Mutational analysis of a nanobody designed against a DUF4376 domain-containing protein

The target was a DUF4376 domain-containing protein, modelled with this sequence: MSSVIDICNMAIFRIGNGTRIDDLEENSQPARICKQFYESSRDFVLRADCDWGFATAFAQLAEVADNPNPDFQYAYAVPNDCMRVRRIVNPGWPQGAIPAGYECYMPELPRIPFRVVNGSSQRLISTSVSPATLEYTLKVTSPELFDPIFVSALAWYLAGEIAGPLAKDAGIASACYAQYKATVLEAAATALNEGTTQYQRESTFITGRGA

The starting nanobody, numbered sequentially rather than by an antibody scheme, was: QVQLQESGGGLVAAGGSLRLSCAASGNVSSIPTTGWYRQAPGKERELVASIDLIGRTNYADSVKGRFTISRDNAKNTVYLAMASLKPEDTAVYYCAAANRNLDELVARRPYMWDYWGQGTQVTVSS

The two are predicted to dock like this:
């Protein structure tokens, strides 16, 4: 459990508190406060507008019969482990759709439109394709799977959350949230640039990747 | 980047047990989805078992209750414990890995997997 404890101790340090905890179940005020805010903070940061690479997941969506959105032909249940919907995966070009001699010109596939709506009992994804495969942010709870930028973002956000109870200083909380936002923006910009560069390079070369 | 090496195959009597291992090496410290496929003579390659990033496991109906997939992240190794083996389990078993989390239905699509091992033969005699 040292990885959760490491994140909590990073947050405690970032608010200027010199106390360390060894266990979330220990009888201390810092441990109780971290235990109170850790899971909600983790889930909040997972839902950030950032395509966290370590949490990338693909699932075939389960169609539901009750489609509340007339603009789309199909409705699907959002996976229970989904923190944030990213895109409907394009199935690629049908066999024979690329004319002979055009294989080196691999055009960008169009984005598949969709809308996330609240159904009567669950969140739904409405779209016009069947079957539909979703790329989304998976609920990852094991800290050894977190990449370092996510750990830093989580520690900053948690520091903001615990600053009221432990530091009694609204300026510290505000500074921690500012560092969190800066970290997420940097992480999101890095992920976008890497994806853009790779697509640009692949559009000029034949690739062996499927899809 | 990632190389997969299977071990633990061989000849075993019906009702016996084997444990397959797949060691991952190379450029990746963690692999979101790992699994085992098999291909019997004259048949298409089929998913046997998979384990995803958060430890959820999926099994083919033909092996449920007899096979167990597990993973040791410290050793970058995935295991397939096979018990109550039947002659129908005779096949070449392939380790596979993907750089993204795949659910059960997506994991059944061979083209969704990024890396494949060389395969290890399992033969179950009657």
């Amino acid at each position: 459990m040292s990885s959760v404890i490491d994140i909590c101790n990073m947050a405690i340090f970032r608010i200027g508190n010199g106390t360390r905890i060894d266990d979330l179940e220990e009888n201390s005020q810092p441990a109780r406060i971290c235990k109170q805010f850790y899971e909600s903070s983790r889930d909040f940061v997972l839902r950030a507008d950032c395509d966290w690479g370590f949490a990338t997941a693909f699932a075939q969506l389960a169609e539901v019969a009750d489609n509340p959105n007339p603009d789309f032909q199909y409705a699907y249940a959002v996976p229970n482990d989904c923190m944030r919907v990213r895109r409907i995966v394009n199935p690629g070009w049908p066999q024979g759709a690329i004319p002979a001699g055009y294989e080196c010109y691999m055009p960008e596939l169009p984005r598949i439109p969709f809308r996330v709506v609240n159904g009567s009992s669950q969140r739904l994804i409405s779209t016009s394709v069947s079957p539909a495969t979703l790329e989304y942010t998976l609920k990852v709870t094991s800290p050894e799977l977190f990449d370092p930028i996510f750990v830093s973002a989580l520690a900053w956000y948690l520091a903001g959350e615990i600053a009221g109870p432990l530091a009694k200083d609204a300026g510290i909380a505000s500074a921690c949230y500012a560092q969190y936002k800066a970290t997420v923006l940097e992480a999101a910009a890095t992920a976008l640039n890497e994806g853009t560069t790779q697509y640009q390079r692949e559009s000029t070369f034949i690739t062996g990747r499927g899809a | 980047q990632v190389q997969l090496q299977e071990s633990g195959g061989g000849l075993v009597a019906a009702g016996g047990s084997l444990r397959l291992s797949c060691a991952a090496s190379g450029n990746v410290s963690s692999i979101p989805t790992t699994g085992w496929y098999r291909q019997a003579p004259g048949k298409e390659r089929e998913l046997v078992a998979s384990i995803d990033l958060i430890g959820r496991t999926n099994y083919a109906d033909s092996v449920k209750g007899r096979f167990t997939i597990s993973r040791d992240n410290a050793k970058n190794t995935v295991y397939l414990a096979m018990a109550s083996l039947k002659p129908e389990d005779t096949a070449v078993y392939y380790c596979a890995a993907a750089n993204r989390n795949l659910d059960e239905l997506v994991a059944r699509r061979p083209y969704m997997w990024d890396y494949w091992g060389q395969g290890t033969q399992v033969t179950v005699s009657s």

All structures were computer models, and all effects on binding were predicted from them rather than measured.

The first trial introduced N101Y+Y111H into CDR3 of the nanobody. Asn101 formed backbone hydrogen bonds with target Thr56 and Phe58 and lay against Ala57 and Leu138, whereas binder Tyr111 had no consistent partner. The pair was predicted to improve binding greatly and became the working design. Tyr101 kept the existing contacts and also reached target Val140, while His111 only grazed target Gln95. The aromatic ring at 101 probably covered this hydrophobic patch better than the small amide, although neither mutation was tested alone.

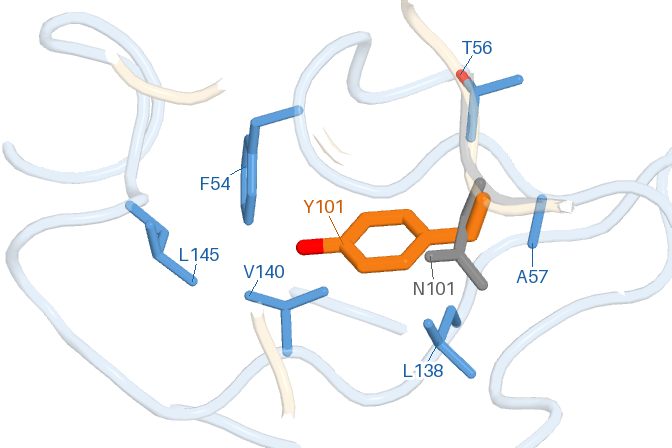
N101Y beside target Ala57, Leu138 and Val140, with the old side chain in gray, the new one in orange and target residues in blue. Throughout, dashed lines are the polar contacts of just the one model drawn; a bond that most other predictions lack is treated as absent in the text.

Trial 2, L105R+V106A, changed two CDR3 residues: Leu105 rested on target Gln60, and Val106 on the target strand from Phe58 to Gln60. The calculation strongly disfavored the variant, and it was dropped. No reliable binding pose emerged, possibly because alanine was too small to cover the strand or arginine was a poor substitute for a nonpolar contact.

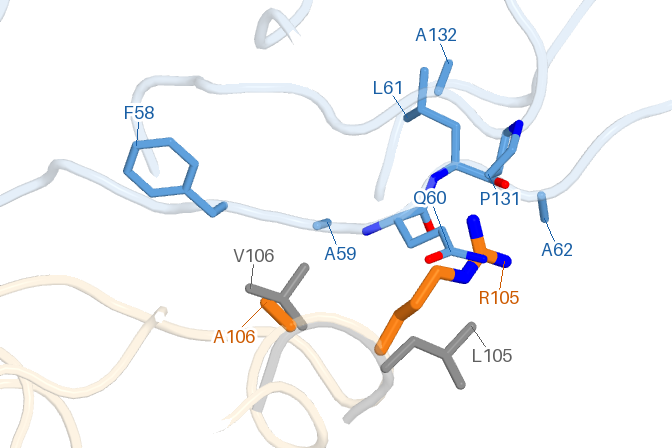
L105R+V106A laid onto the working design's pose, near target Phe58, Ala59 and Gln60.

In trial 3, I54W+L102V replaced CDR2 Ile54, which brushed target Leu138, and CDR3 Leu102, which lay against target Phe58. This was predicted to be severely damaging and was not kept. The complex could not be modelled with confidence. Tryptophan may have crowded the interface, or the shorter valine may have fallen short of the target's aromatic ring.

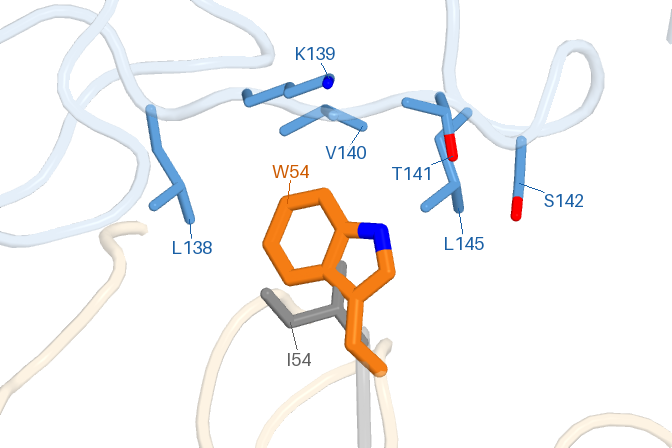
I54W overlaid on the working design's pose, with target Leu138, Val140 and Leu145.

Trial 4 combined R56K+Y101R. Binder Arg56, in CDR2, lightly touched target Leu138, and Tyr101 paired with the target backbone while covering Ala57, Leu138 and Val140. The mutations were predicted to impair binding sharply, so the working design stood. The new pose was uncertain, but a positive charge facing that hydrophobic patch was a plausible cause.

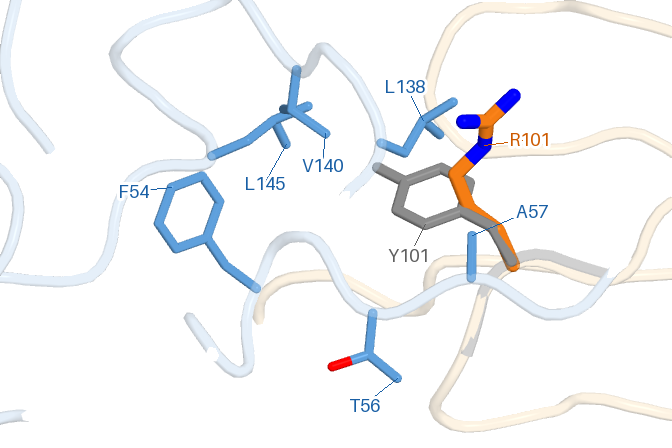
Y101R placed on the working design's pose, beside target Ala57, Leu138 and Val140.

Trial 5 altered CDR2 with L53M+R56W, where Leu53 contacted target Leu145 and Arg56 skirted target Leu138. The variant was heavily disfavored by the calculation and set aside. With no dependable pose, its contacts could not be read; the bulk of tryptophan or the loss of arginine's charge may have contributed.

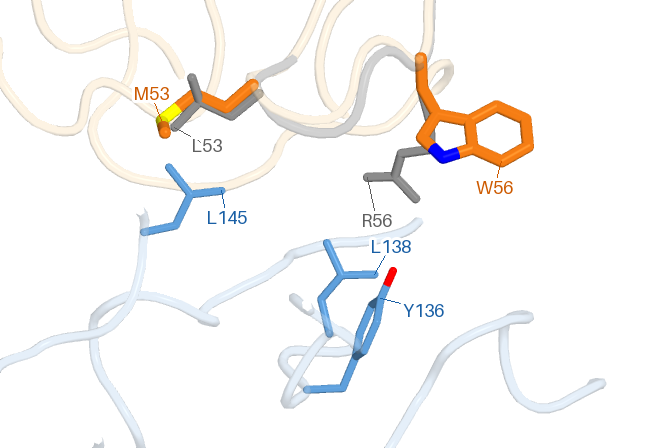
L53M+R56W superimposed on the working design's pose, with target Tyr136, Leu138 and Leu145.

In trial 6, R56G+L105I removed the arginine side chain near target Leu138 and reshaped the leucine that met target Gln60. The pair was predicted to be highly damaging and was discarded. No convincing pose was obtained. Glycine, which removes a charge and can loosen a loop, was chemically the more drastic change.

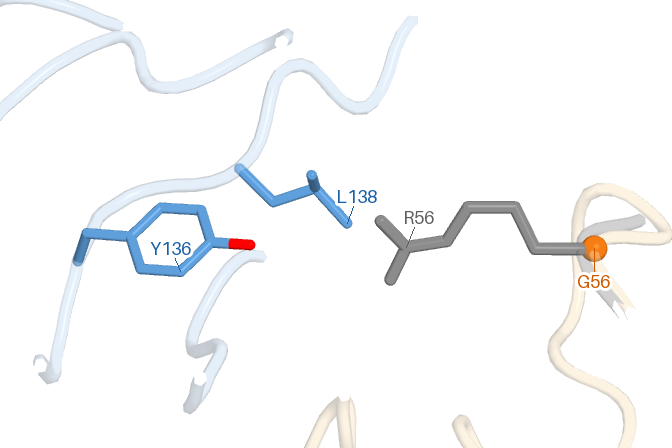
R56G mapped onto the working design's pose, near target Tyr136 and Leu138.

Trial 7, L53I+L105I, exchanged the binder leucines that touched target Leu145 and Gln60, respectively. Together the mutations were predicted to be tolerated, with no clear gain, and the working design was unchanged. Each isoleucine retained its predecessor's contact, consistent with their similar size and hydrophobicity. This pointed to R56G as the likelier source of the loss in trial 6.

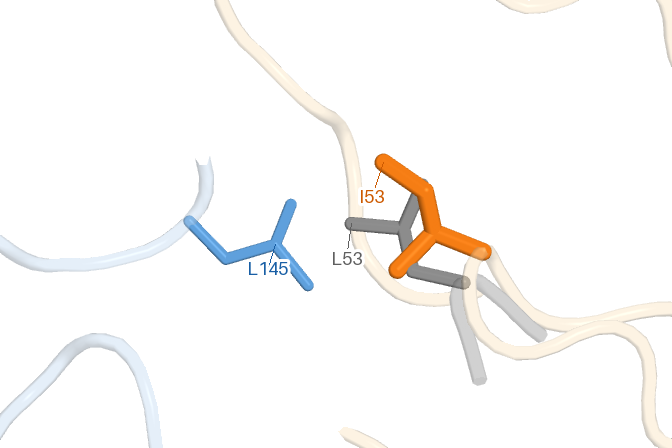
L53I beside target Leu145.

Trial 8 applied L102Y+M112I to two CDR3 residues that both leaned on target Phe58. A large impairment of binding was predicted, and neither mutation was retained. The nanobody could not be placed reliably. The space around the target's ring may have accommodated a larger tyrosine or a beta-branched isoleucine poorly.

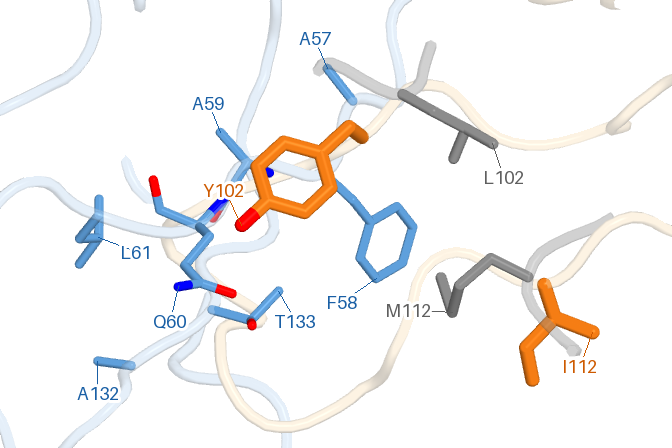
L102Y+M112I laid onto the working design's pose, with target Phe58, Ala59 and Thr133.

In trial 9, the mutations were D103T+R109F. Binder Asp103 hydrogen-bonded to the backbone of target Phe58 and Gln60 and touched Ala59, while binder Arg109 hydrogen-bonded to target Gln60 and Thr133. The calculation disfavored the pair by a wide margin, leaving the working design in place. Although the resulting pose was unreliable, lost polar contacts were a likely factor, since a phenylalanine side chain cannot make arginine's hydrogen bonds.

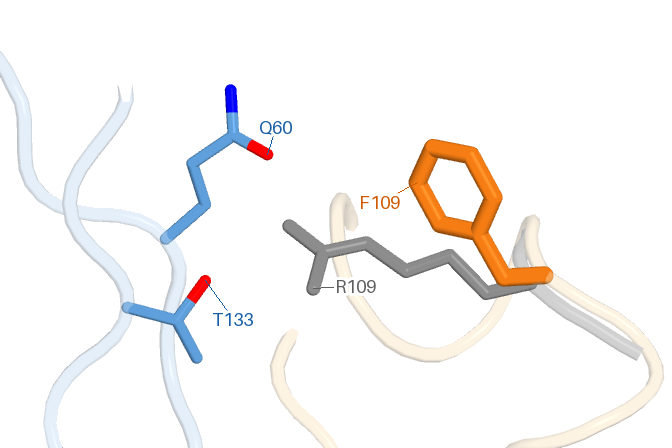
R109F overlaid on the working design's pose, near target Gln60 and Thr133.

Trial 10, L53F+V106W, put aromatic rings in place of Leu53, next to target Leu145, and Val106, over target Phe58, Ala59 and Gln60. The variant was predicted to impair binding severely and was not carried forward. It yielded no trustworthy pose. Tryptophan in particular may have been too large for the site that valine occupied.

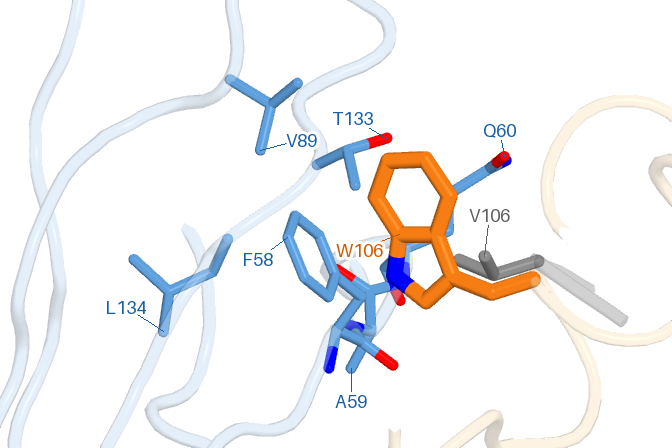
V106W placed on the working design's pose, with target Phe58, Ala59, Gln60 and Thr133.

Trial 11 shortened two CDR3 residues with R100G+L105A. Arg100 had rested against target Thr56 and Phe58, and Leu105 against target Gln60. Predicted to be advantageous, this variant became the working design. Ala105 still met target Gln60, but Gly100 made only glancing contacts, and Tyr101 no longer reached target Val140. The contacts therefore did not explain the gain; glycine may have eased the loop's conformation beside the backbone pairing.

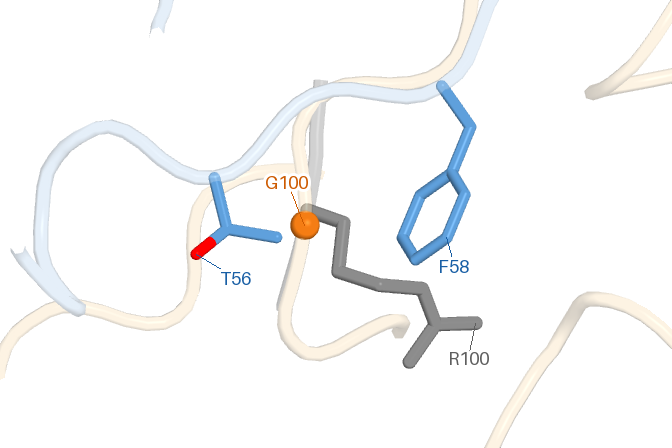
R100G beside target Thr56 and Phe58.

In trial 12, N99D+D114N moved a negative charge within CDR3. Asn99 scarcely reached target Thr56, and Asp114 had no persistent contact. The calculation was indifferent to the exchange, which was not adopted. Neither new residue engaged the target steadily, suggesting that both positions were peripheral.

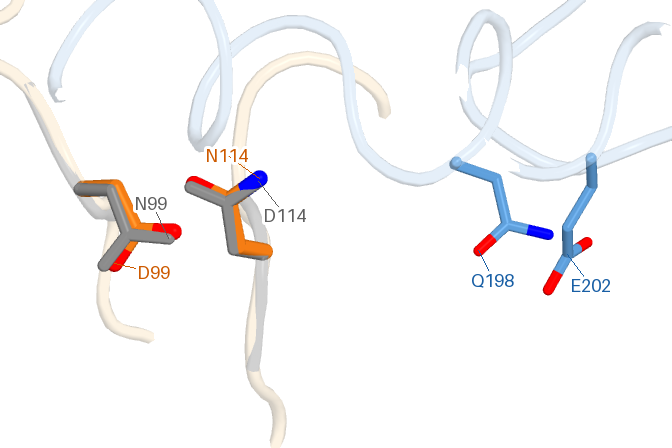
N99D+D114N with target Gln198 and Glu202.

Trial 13 introduced P32L+H111D, in CDR1 and CDR3 respectively. Neither Pro32 nor His111 held a stable target contact in the working design. The pair was favored by the calculation and was carried forward. Leu32 now lay against target Phe54, Asp111 had no regular partner, and Arg109 lost its hydrogen bond to target Gln60. The added hydrophobic contact offered the simplest explanation, though an effect of the new charge could not be excluded.

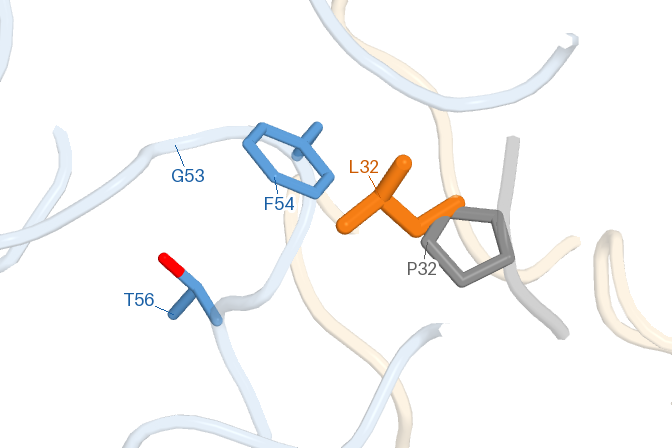
P32L near target Gly53, Phe54 and Thr56.

Trial 14, M112F+D114K, replaced binder Met112, which contacted target Phe58 and Val89, and binder Asp114, which remained unengaged. The predicted effect was neutral, so the working design stayed as it was. Phe112 kept methionine's partners and added target Pro94 and Thr133, Lys114 met target Gln95, and Asp111 gained contact with target Pro94. Position 112 apparently had room for a ring, but the broader contact brought no computed benefit.

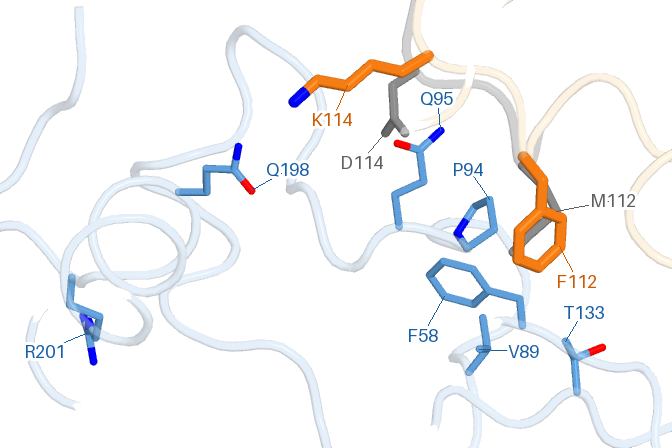
M112F+D114K with target Phe58, Val89, Pro94, Gln95 and Thr133.

In trial 15, A105L+D114N restored leucine where Ala105 touched target Gln60 and neutralized the binder's unpartnered Asp114. The combination was predicted to be tolerated but no better, and was not kept. Leu105 met the same glutamine, and Asn114 made no lasting contact. Size at 105 thus seemed to matter little, implying that R100G was the more probable contributor in trial 11.

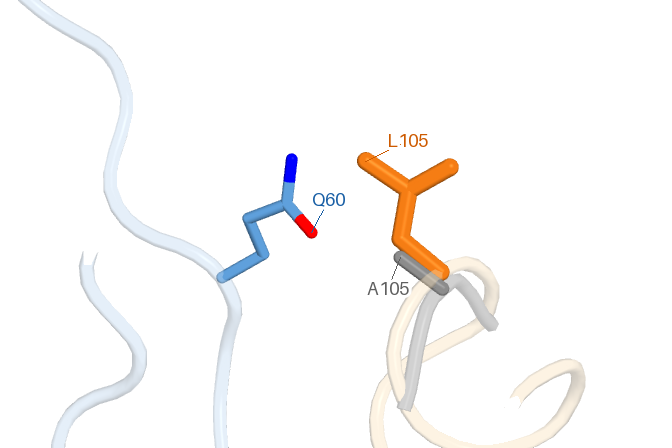
A105L beside target Gln60.

Trial 16 tested L53F+Y101L. Leu53 adjoined target Leu145, while Tyr101 bonded to the backbone of target Thr56 and Phe58 and covered Ala57 and Leu138. The mutations were predicted to be very damaging and were rejected. Both new residues preserved those contacts, but a salt bridge that binder Arg56 made with target Asp81 in the working design disappeared. Phenylalanine may have shifted CDR2, or leucine may have covered the patch less fully than tyrosine; the two effects were not separated.

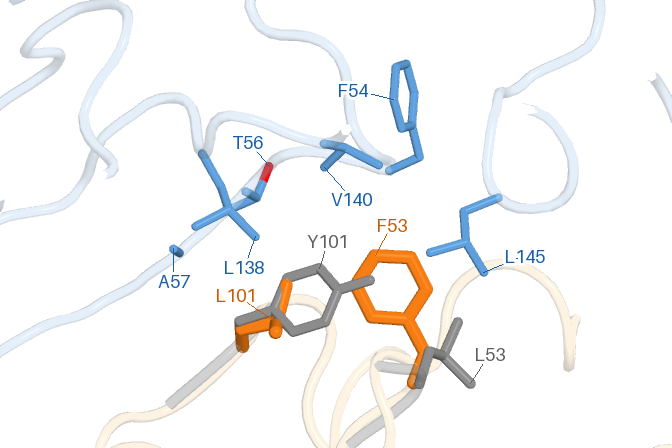
L53F+Y101L with target Thr56, Ala57, Leu138 and Leu145.

In trial 17, D103G+V106I changed two binder residues along target Phe58 to Gln60, where Asp103 supplied hydrogen bonds and Val106 nonpolar contact. The pair was predicted to impair binding and was not adopted. Gly103 kept the backbone bond to target Phe58 but lost the contact with Ala59 and the bond to the Gln60 backbone. Binder Ile106 additionally reached target Thr133, which apparently did not make up for the missing aspartate.

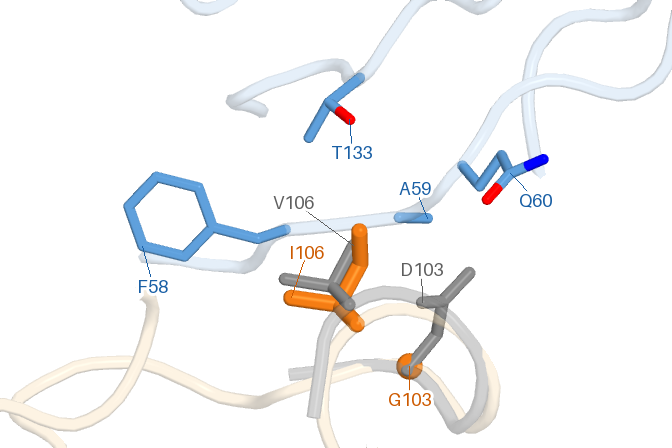
D103G+V106I with target Phe58, Ala59, Gln60 and Thr133.

The best design overall was the one from trial 13, which carried P32L+R100G+N101Y+L105A+Y111D relative to the start. Its interface was modelled with confidence, and it was predicted to bind far better than the starting nanobody.

Its sequence was: QVQLQESGGGLVAAGGSLRLSCAASGNVSSILTTGWYRQAPGKERELVASIDLIGRTNYADSVKGRFTISRDNAKNTVYLAMASLKPEDTAVYYCAAANGYLDEAVARRPDMWDYWGQGTQVTVSS

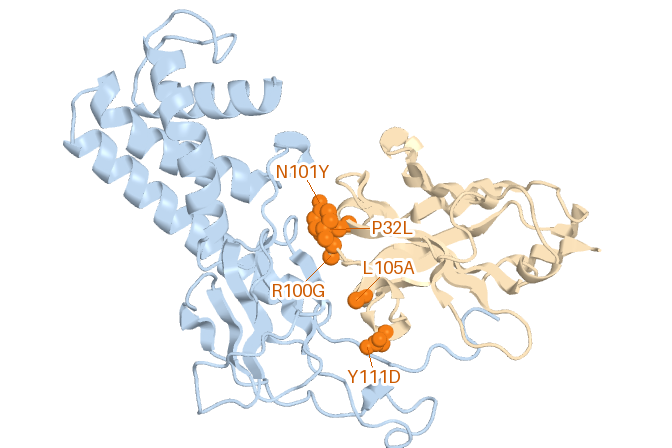
The final complex, with the target in pale blue, the binder in pale orange and side chains that differ from the start as orange spheres.

Taken together, the predictions favored a binder whose CDR3 paired, through the backbone of residues 101 and 103, with the target strand from Thr56 to Gln60. The preferred side chains were tyrosine at 101, over target Ala57 and Leu138, and aspartate at 103, which bonded to the target backbone. Hydrophobic Leu102, Val106 and Met112 of the binder surrounded target Phe58, with phenylalanine also accepted at 112. Further out, the calculation favored leucine at 32 against target Phe54, leucine or isoleucine at 53 against target Leu145, and arginines at 56 and 109 for polar contacts with target Asp81 and Thr133. Glycine appeared to suit binder position 100, position 105 accepted small or larger aliphatic residues, and 99 and 114 were permissive.

The changes to avoid, each inferred from paired mutations, were replacing binder Arg56, Tyr101, Asp103 or Arg109, placing aromatic bulk at 53, 54, 102 or 106, and shrinking Leu102 or Val106. Arginine at 105 and isoleucine at 112 also appeared only in disfavored variants. Extra contacts around target Pro94 and Gln95 were not enough to improve predicted binding.